User: A phenylalanine sits on one helix of my target, a response regulator receiver protein from Ktedonobacter, and a 92-residue minibinder lies across it.

The target: MPNVYGPEDLTKQSRKTILVVEDDIHVGYFLAQALKEEVSYKVIFATDGLQALRMIRTVLPDLILLDYHLPHMDGFELIDHLRASTESEHIPVILISGNLPERLPKRKNVMYLKKPFELDALLQHVTDLLERSTPA

The starting binder: NEEEKKERLEKLLDYLYKIKDRVVLLIRKKNKAKGKKEKEKYKKKAGNLLLTLEAGLEFIEKRAKEVPGVDKNKIELLKKELERLKEEAKKQ

Predicted structure:
Amino acid sequence: MPNVYGPEDLTKQSRKTILVVEDDIHVGYFLAQALKEEVSYKVIFATDGLQALRMIRTVLPDLILLDYHLPHMDGFELIDHLRASTESEHIPVILISGNLPERLPKRKNVMYLKKPFELDALLQHVTDLLERSTPA
Amino acid sequence: NEEEKKERLEKLLDYLYKIKDRVVLLIRKKNKAKGKKEKEKYKKKAGNLLLTLEAGLEFIEKRAKEVPGVDKNKIELLKKELERLKEEAKKQ
Repeated sequence: MPNVYGPEDLTKQSRKTILVVEDDIHVGYFLAQALKEEVSYKVIFATDGLQALRMIRTVLPDLILLDYHLPHMDGFELIDHLRASTESEHIPVILISGNLPERLPKRKNVMYLKKPFELDALLQHVTDLLERSTPA
Repeated sequence: NEEEKKERLEKLLDYLYKIKDRVVLLIRKKNKAKGKKEKEKYKKKAGNLLLTLEAGLEFIEKRAKEVPGVDKNKIELLKKELERLKEEAKKQ
């Protein structure tokens, strides 16, 4: 039986993965669905920073959308964990918050996005950051 | 196809309605809270969700103009609820 199916399966190897970290499950589902519909990325979802770190050990995302206010571990703590590992230190992060401090510490490969934001602008930032990735 | 686009937008709208329900619950908790710290906690949480709900509604409304058959009455009802909830969240 022939099991060679579609060149589309081969092109999925270039498909980027976005991790959404958001403690409100319906906000997370909304963002994941919006990303899938508009930009054809693979999206995975975590509800807290510890779950996010566990998932990253299994699947390295190409970009992380991260709410600042997470249970147990805030967004900066999560970013610091990511930067401490050579496997994840390069992953771009968009940090989303309604309450960004006036003084934001500089962190490598982190974009800060204040609420309220236009969701179309968020989608464009995602595309821009993922297109900056050097082809392997 | 157009029918798949409609279904996706309606699913997104359903998620926004669930976020709205959570805002209602947070405002109820704010109104029943006895300490100022607890009231401010729920008020802040509701406010943050309201910002997300507003962004999501703008996103859906823009797309709904281009997709036939999307229930625009359901969108308008949620917009009215958003404005009401913004006022309720400000109350002490």

How do they meet?

Advisor: Every structure and binding outcome here is a computational prediction, with nothing measured. That phenylalanine is the target's F30, and L12, Y15 and L16 on the binder's first helix rest against it. The binder's second helix covers the target's K115–P116 loop and reaches D120, near the acidic E37 and E38.

User: I need a binder at least as good as this one. Does Y15->T + I19->V + I60->Y clear that bar?

Advisor: No, it is predicted to fall far short, with no reliable pose. Y15 lies against the target's Y29, F30 and Q33, and I19 against its H26 and V27. Shrinking both probably leaves gaps, while a tyrosine at 60 may crowd the target's F30.

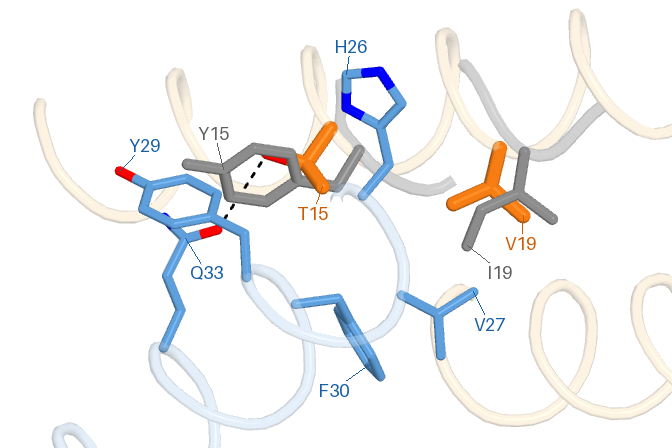
Y15->T and I19->V by the target's H26, V27, Y29, F30 and Q33, with old side chains gray, new ones orange and target residues blue. Each close-up shows one of several predicted models, with close polar atoms joined by dashes; some don't hold up in repeat predictions, and the text doesn't count them.

User: True or false: R8->Y + K44->E would outperform the starting design.

Advisor: True, by a wide predicted margin, and it becomes the current lead. On the first helix, R8 touches only the target's E37, whereas Y8 spreads over Q33, A34, E37 and E38 and hydrogen-bonds to E38. On the second, E44 hydrogen-bonds to the target's H69. Either could contribute, and the gain comes despite binder R22 losing its salt bridge to the target's D24.

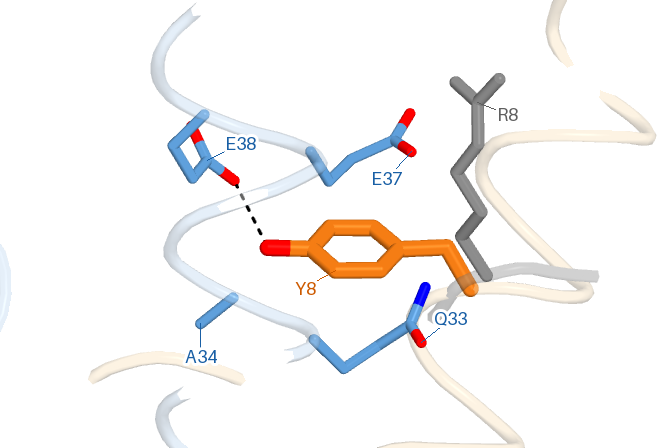
R8->Y beside the target's Q33, A34, E37 and E38.

User: Suppose someone swaps in Y8->F + L12->M. Is that an upgrade?

Advisor: No, a large predicted downgrade. Without its hydroxyl, residue 8 loses the hydrogen bond to the target's E38 and keeps only Q33 and E37. M12 retains leucine's partners and adds the target's A34. The missing hydroxyl is a plausible cause, though methionine's flexibility may also cost something.

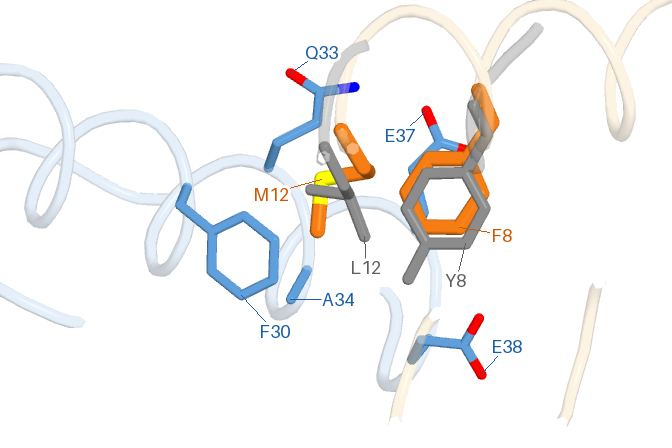
Y8->F and L12->M with the target's F30, Q33, A34, E37 and E38.

User: Which way does binding move with L12->F + E44->D?

Advisor: Sharply downward in the prediction, which finds no dependable placement. L12 fits against the target's F30 and Q33, where a rigid ring may be too bulky. The shorter aspartate may also fail to reach the target's H69.

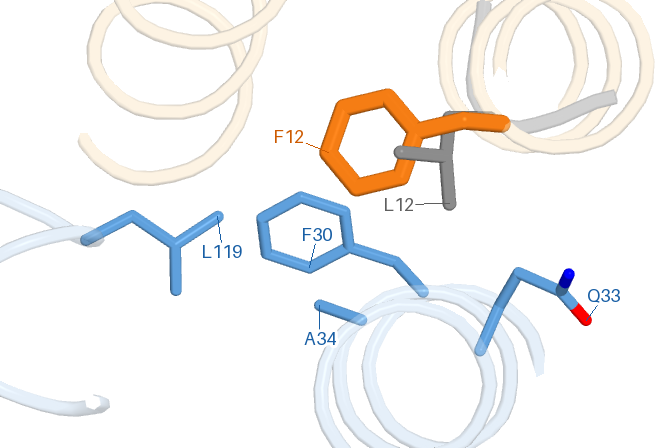
L12->F near the target's F30, Q33, A34 and L119.

User: Could L16->A + F59->W weaken the interaction?

Advisor: Yes, it is expected to weaken it greatly. A16 hardly reaches the target's F30, which leucine covers. On the second helix, W59 keeps phenylalanine's contacts with the target's E38, L119, D120 and L123 but loses A34, and binder R63 loses its salt bridge to D120. Both a cavity and an oversized ring could be at work.

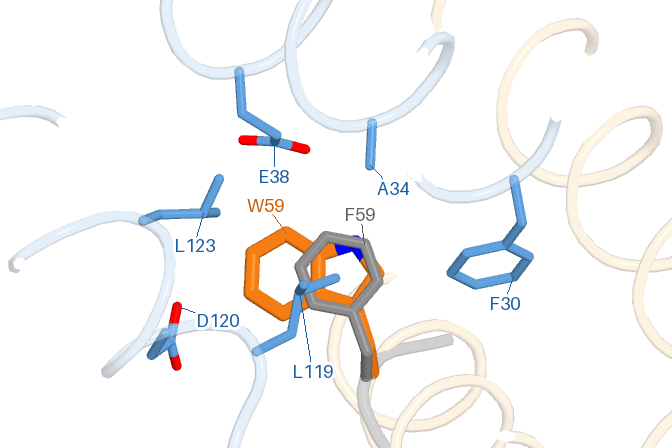
F59->W among the target's F30, A34, E38, L119, D120 and L123.

User: True or false: A55->Q + K62->E changes binding very little.

Advisor: False; predicted binding deteriorates. Q55 gains contact, resting on the target's P116 and F117 and hydrogen-bonding to the F117 backbone. But E62 gives up lysine's salt bridge to the target's D120 and brings negative charge toward an acidic patch, which probably outweighs that gain.

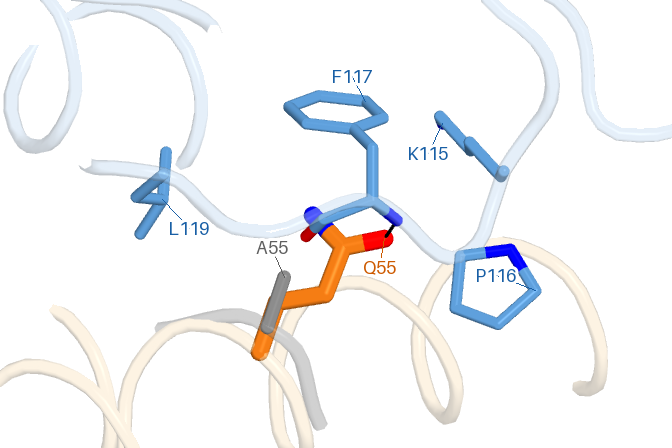
A55->Q by the target's K115, P116, F117 and L119.

User: Does L49->N + T52->K at least match the current lead?

Advisor: No, it is predicted to fall well below, without a trustworthy pose. Both positions are on the second helix: L49 leans on the target's D24, while T52 touches V27 and hydrogen-bonds to K115. A lysine at 52 would put a long, positive side chain beside that target lysine, and asparagine removes nonpolar surface.

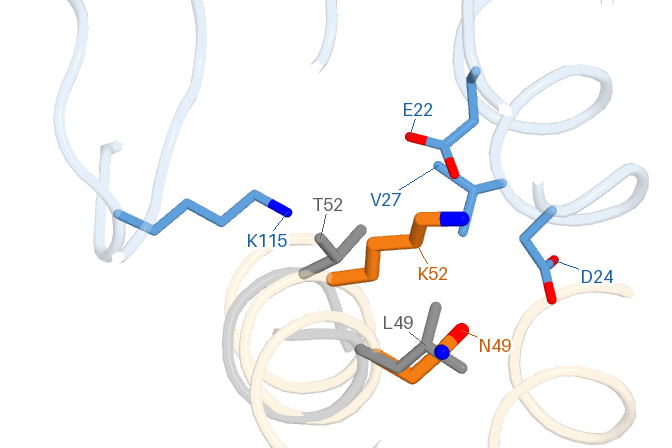
T52->K and L49->N, laid onto the earlier design's pose, with the target's E22, D24, V27 and K115.

User: True or false: N48->G + A55->L + F59->S would beat the current lead.

Advisor: False, it is predicted to do far worse, and its placement is uncertain. Serine cannot fill the space F59 occupies by the target's L119 and L123. N48 and A55 only graze the target, but glycine may loosen the helix and leucine may crowd the target's F117.

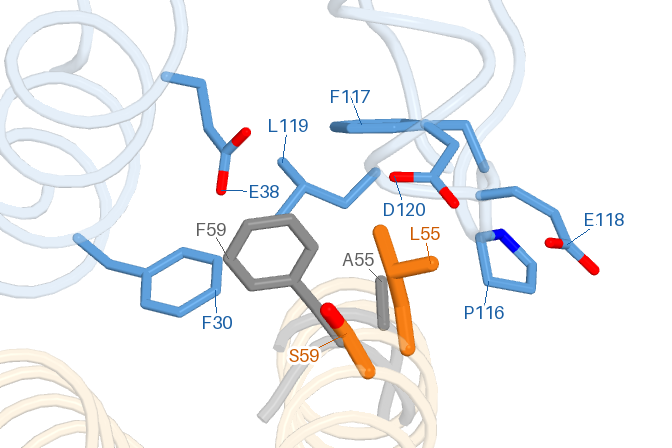
F59->S and A55->L with the target's F30, E38 and P116 through D120.

User: Would Y8->F + G56->D be an upgrade?

Advisor: No, a steep computed downgrade, with no convincing pose. Residue 8 again lacks the hydroxyl that bonds to the target's E38. G56 sits just off the target's F30, so aspartate would press a charge against a nonpolar ring, probably at a cost.

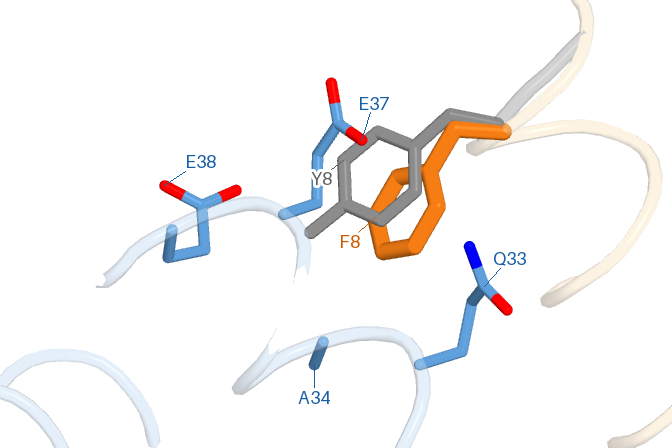
Y8->F, laid onto the earlier design's pose, beside the target's Q33, A34, E37 and E38.

User: In which direction does I19->L + F59->L take binding?

Advisor: Far downward, as modelled, and no pose is well supported. Both mutations stay hydrophobic, so shape seems to matter. Leucine branches differently from I19 against the target's H26 and V27, and it may be too small to span from the target's A34 to L123 as F59 does.

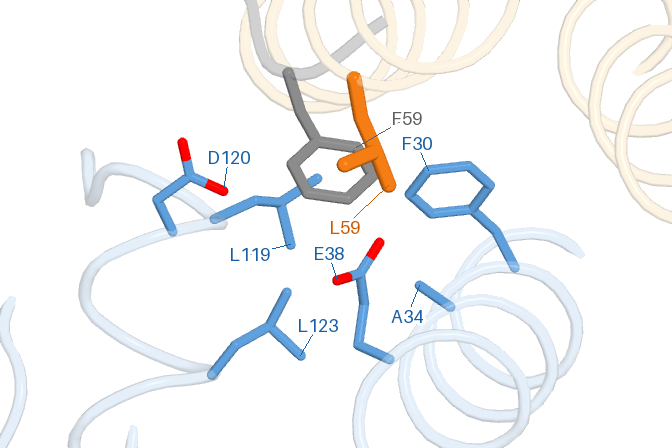
F59->L among the target's F30, A34, E38, L119, D120 and L123.

User: Could I19->L + L49->A + L51->Q weaken binding?

Advisor: Yes, the prediction is weaker. L19 still rests on the target's H26 and V27, which suggests leucine can fit there. However, A49 leaves the target's D24, and Q51 only brushes K115, where L51 lies on both K115 and P116. Binder Y8 also trades its hydrogen bond to the target's E38 for one to the A34 backbone. Thinner packing along the second helix is a likely cause.

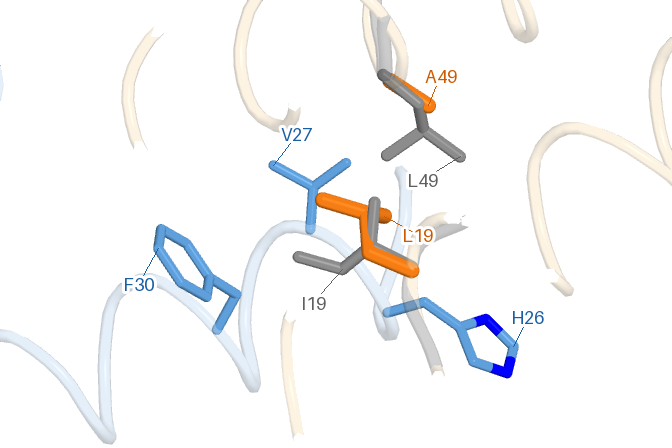
I19->L and L49->A, with the old binder laid onto the new pose, by the target's H26, V27 and F30.

User: True or false: Y15->W + L49->K makes little difference.

Advisor: False; computed binding drops heavily. W15 keeps the target's Y29 and F30 and adds H26, while K49 forms a salt bridge with the target's D24. These contacts look favorable and do not explain the loss.

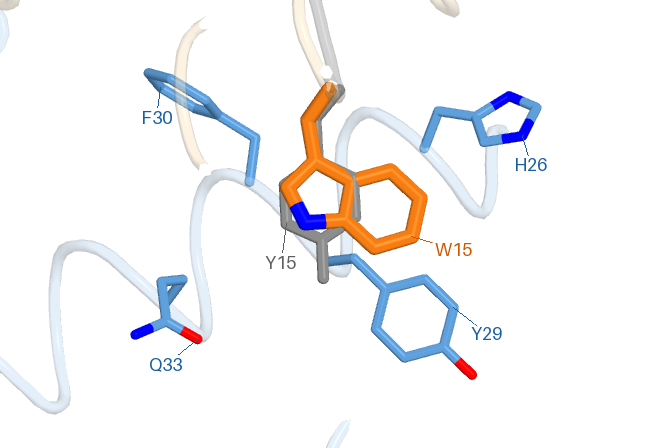
Y15->W against the target's H26, Y29, F30 and Q33.

User: I need something as good as the current lead. Does Y15->L + T52->S qualify?

Advisor: Yes, it is predicted to surpass it, and both mutations carry forward. L15 touches the target's H26 as well as Y29 and F30. S52 gives up the target's V27 but keeps the hydrogen bond to K115, and binder F59 now reaches F30. Tryptophan at 15 also reaches H26, so that contact is no guarantee; the smaller side chains may let the helices settle more snugly.

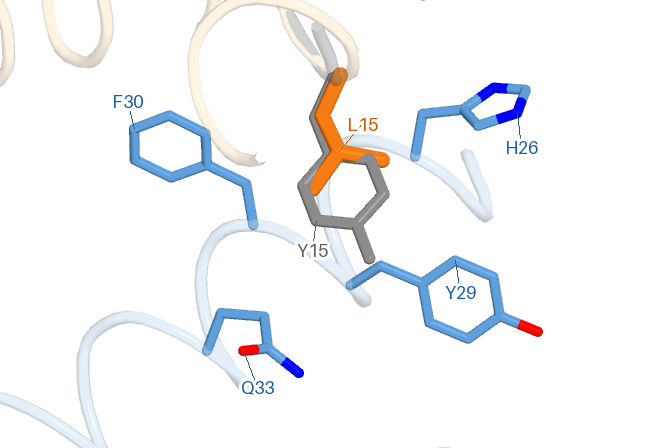
Y15->L against the target's H26, Y29, F30 and Q33.

User: True or false: R28->K + G56->L + I60->V would outperform the current lead.

Advisor: True, predicted binding improves, and this becomes the current lead. L56 lies against the target's F30, which glycine scarcely touches, and V60 maintains isoleucine's contact with that ring. Binder A55 also settles onto the target's P116 and F117. Residue 28 has no lasting target contact in either form. Filling the space beside F30 is the likeliest explanation, though it is not tested alone.

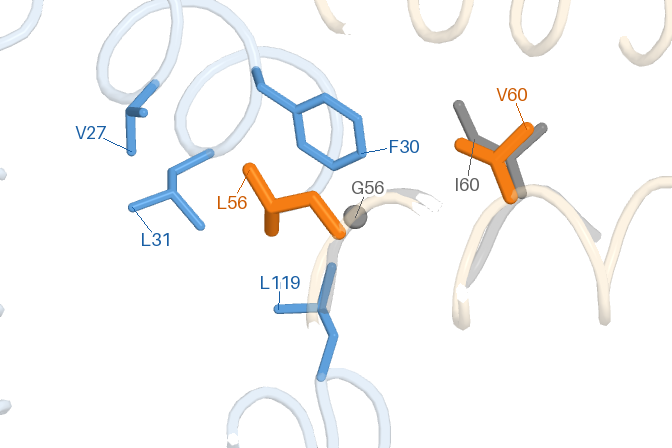
G56->L and I60->V near the target's V27, F30, L31 and L119.

User: Suppose E54->K + L56->M + F59->Q goes in. Is that an upgrade?

Advisor: No, a major predicted downgrade. K54 loses glutamate's contact with the target's P116, while M56 keeps F30 and adds V27. Q59 holds only the target's L119, dropping F30, E38, D120 and L123. Replacing that broad ring with a polar side chain probably costs the most.

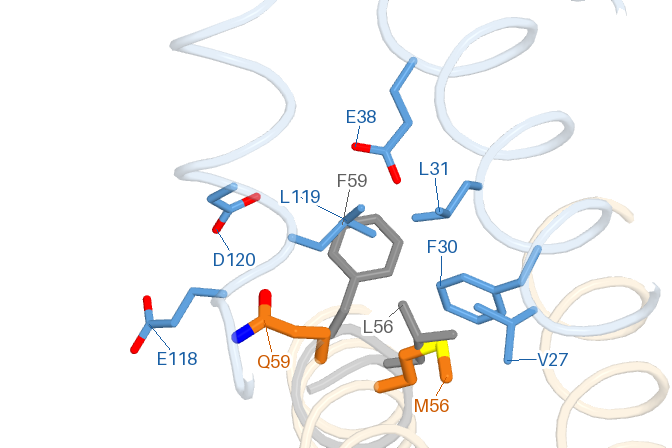
F59->Q and L56->M with the target's V27, F30, L31, E38, E118, L119 and D120.

User: Which way does binding go with K18->R + L49->D?

Advisor: Downward, by the prediction. R18 rests on the target's H26 just as lysine does. D49 replaces leucine's packing with a negative charge near the target's E22 and D24, and binder A55 lifts off P116 and F117. Repulsion is a reasonable inference, even though binder R22 regains its salt bridge to D24.

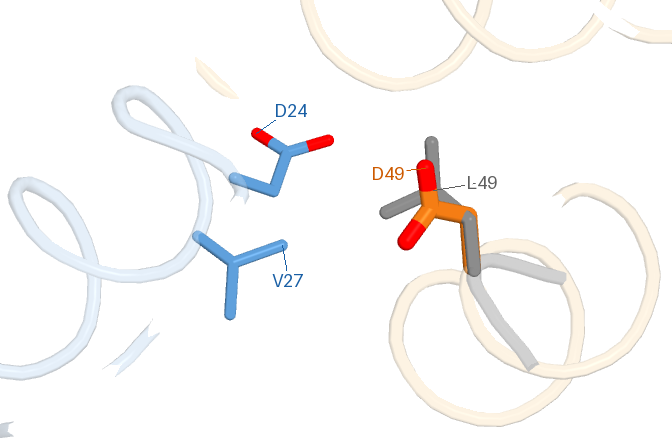
L49->D beside the target's D24 and V27.

User: Could Y8->E + L16->V + R63->T weaken the interaction?

Advisor: Yes, severely in the prediction, leaving no credible pose. E8 would put an acid beside the target's E37 and E38, V16 offers less reach toward F30, and T63 cannot form arginine's salt bridges to E38 and D120. Any of these could contribute.

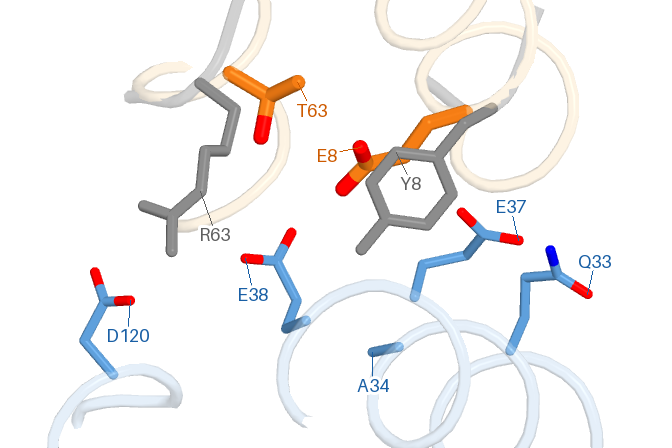
Y8->E and R63->T, laid onto the earlier design's pose, with the target's Q33, A34, E37, E38 and D120.

User: Which design is best overall, and what does this target want?

Advisor: The best carries R8->Y + Y15->L + R28->K + K44->E + T52->S + G56->L + I60->V. It has a confidently modelled interface and is predicted to bind far better than the start.

Its sequence: NEEEKKEYLEKLLDLLYKIKDRVVLLIKKKNKAKGKKEKEKYKEKAGNLLLSLEALLEFVEKRAKEVPGVDKNKIELLKKELERLKEEAKKQ

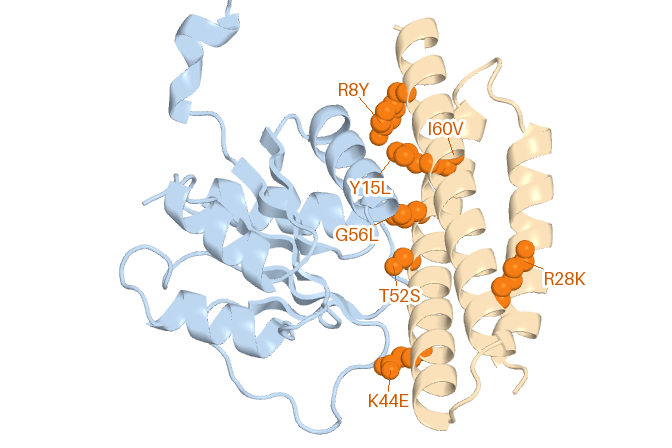
The whole final complex, with the target pale blue, the binder pale orange and side chains that differ from the start as orange spheres.

The predictions favor enclosing the target's F30 with medium-sized nonpolar side chains: binder L12, L15, L16, L56 and V60, with I19 alongside on the target's H26 and V27. They favor phenylalanine at binder position 59, spanning the target's F30, L119 and L123; every variant replacing it ranks far lower.

At the edges, they favor binder Y8, whose hydroxyl bonds to the target's E38, and positive K62 and R63 facing its D120 and E38. Along the target's loops, they favor binder L49 by D24, L51 on K115 and P116, a small hydroxyl side chain at 52 for K115, and alanine at 55.

They disfavor acids at binder positions 8, 49, 56 and 62, lysine at 52, bulkier rings at 12, 15, 59 and 60, and trimming the leucines at 16, 49 and 51. Because the mutations come in groups, these preferences for individual positions remain inferences.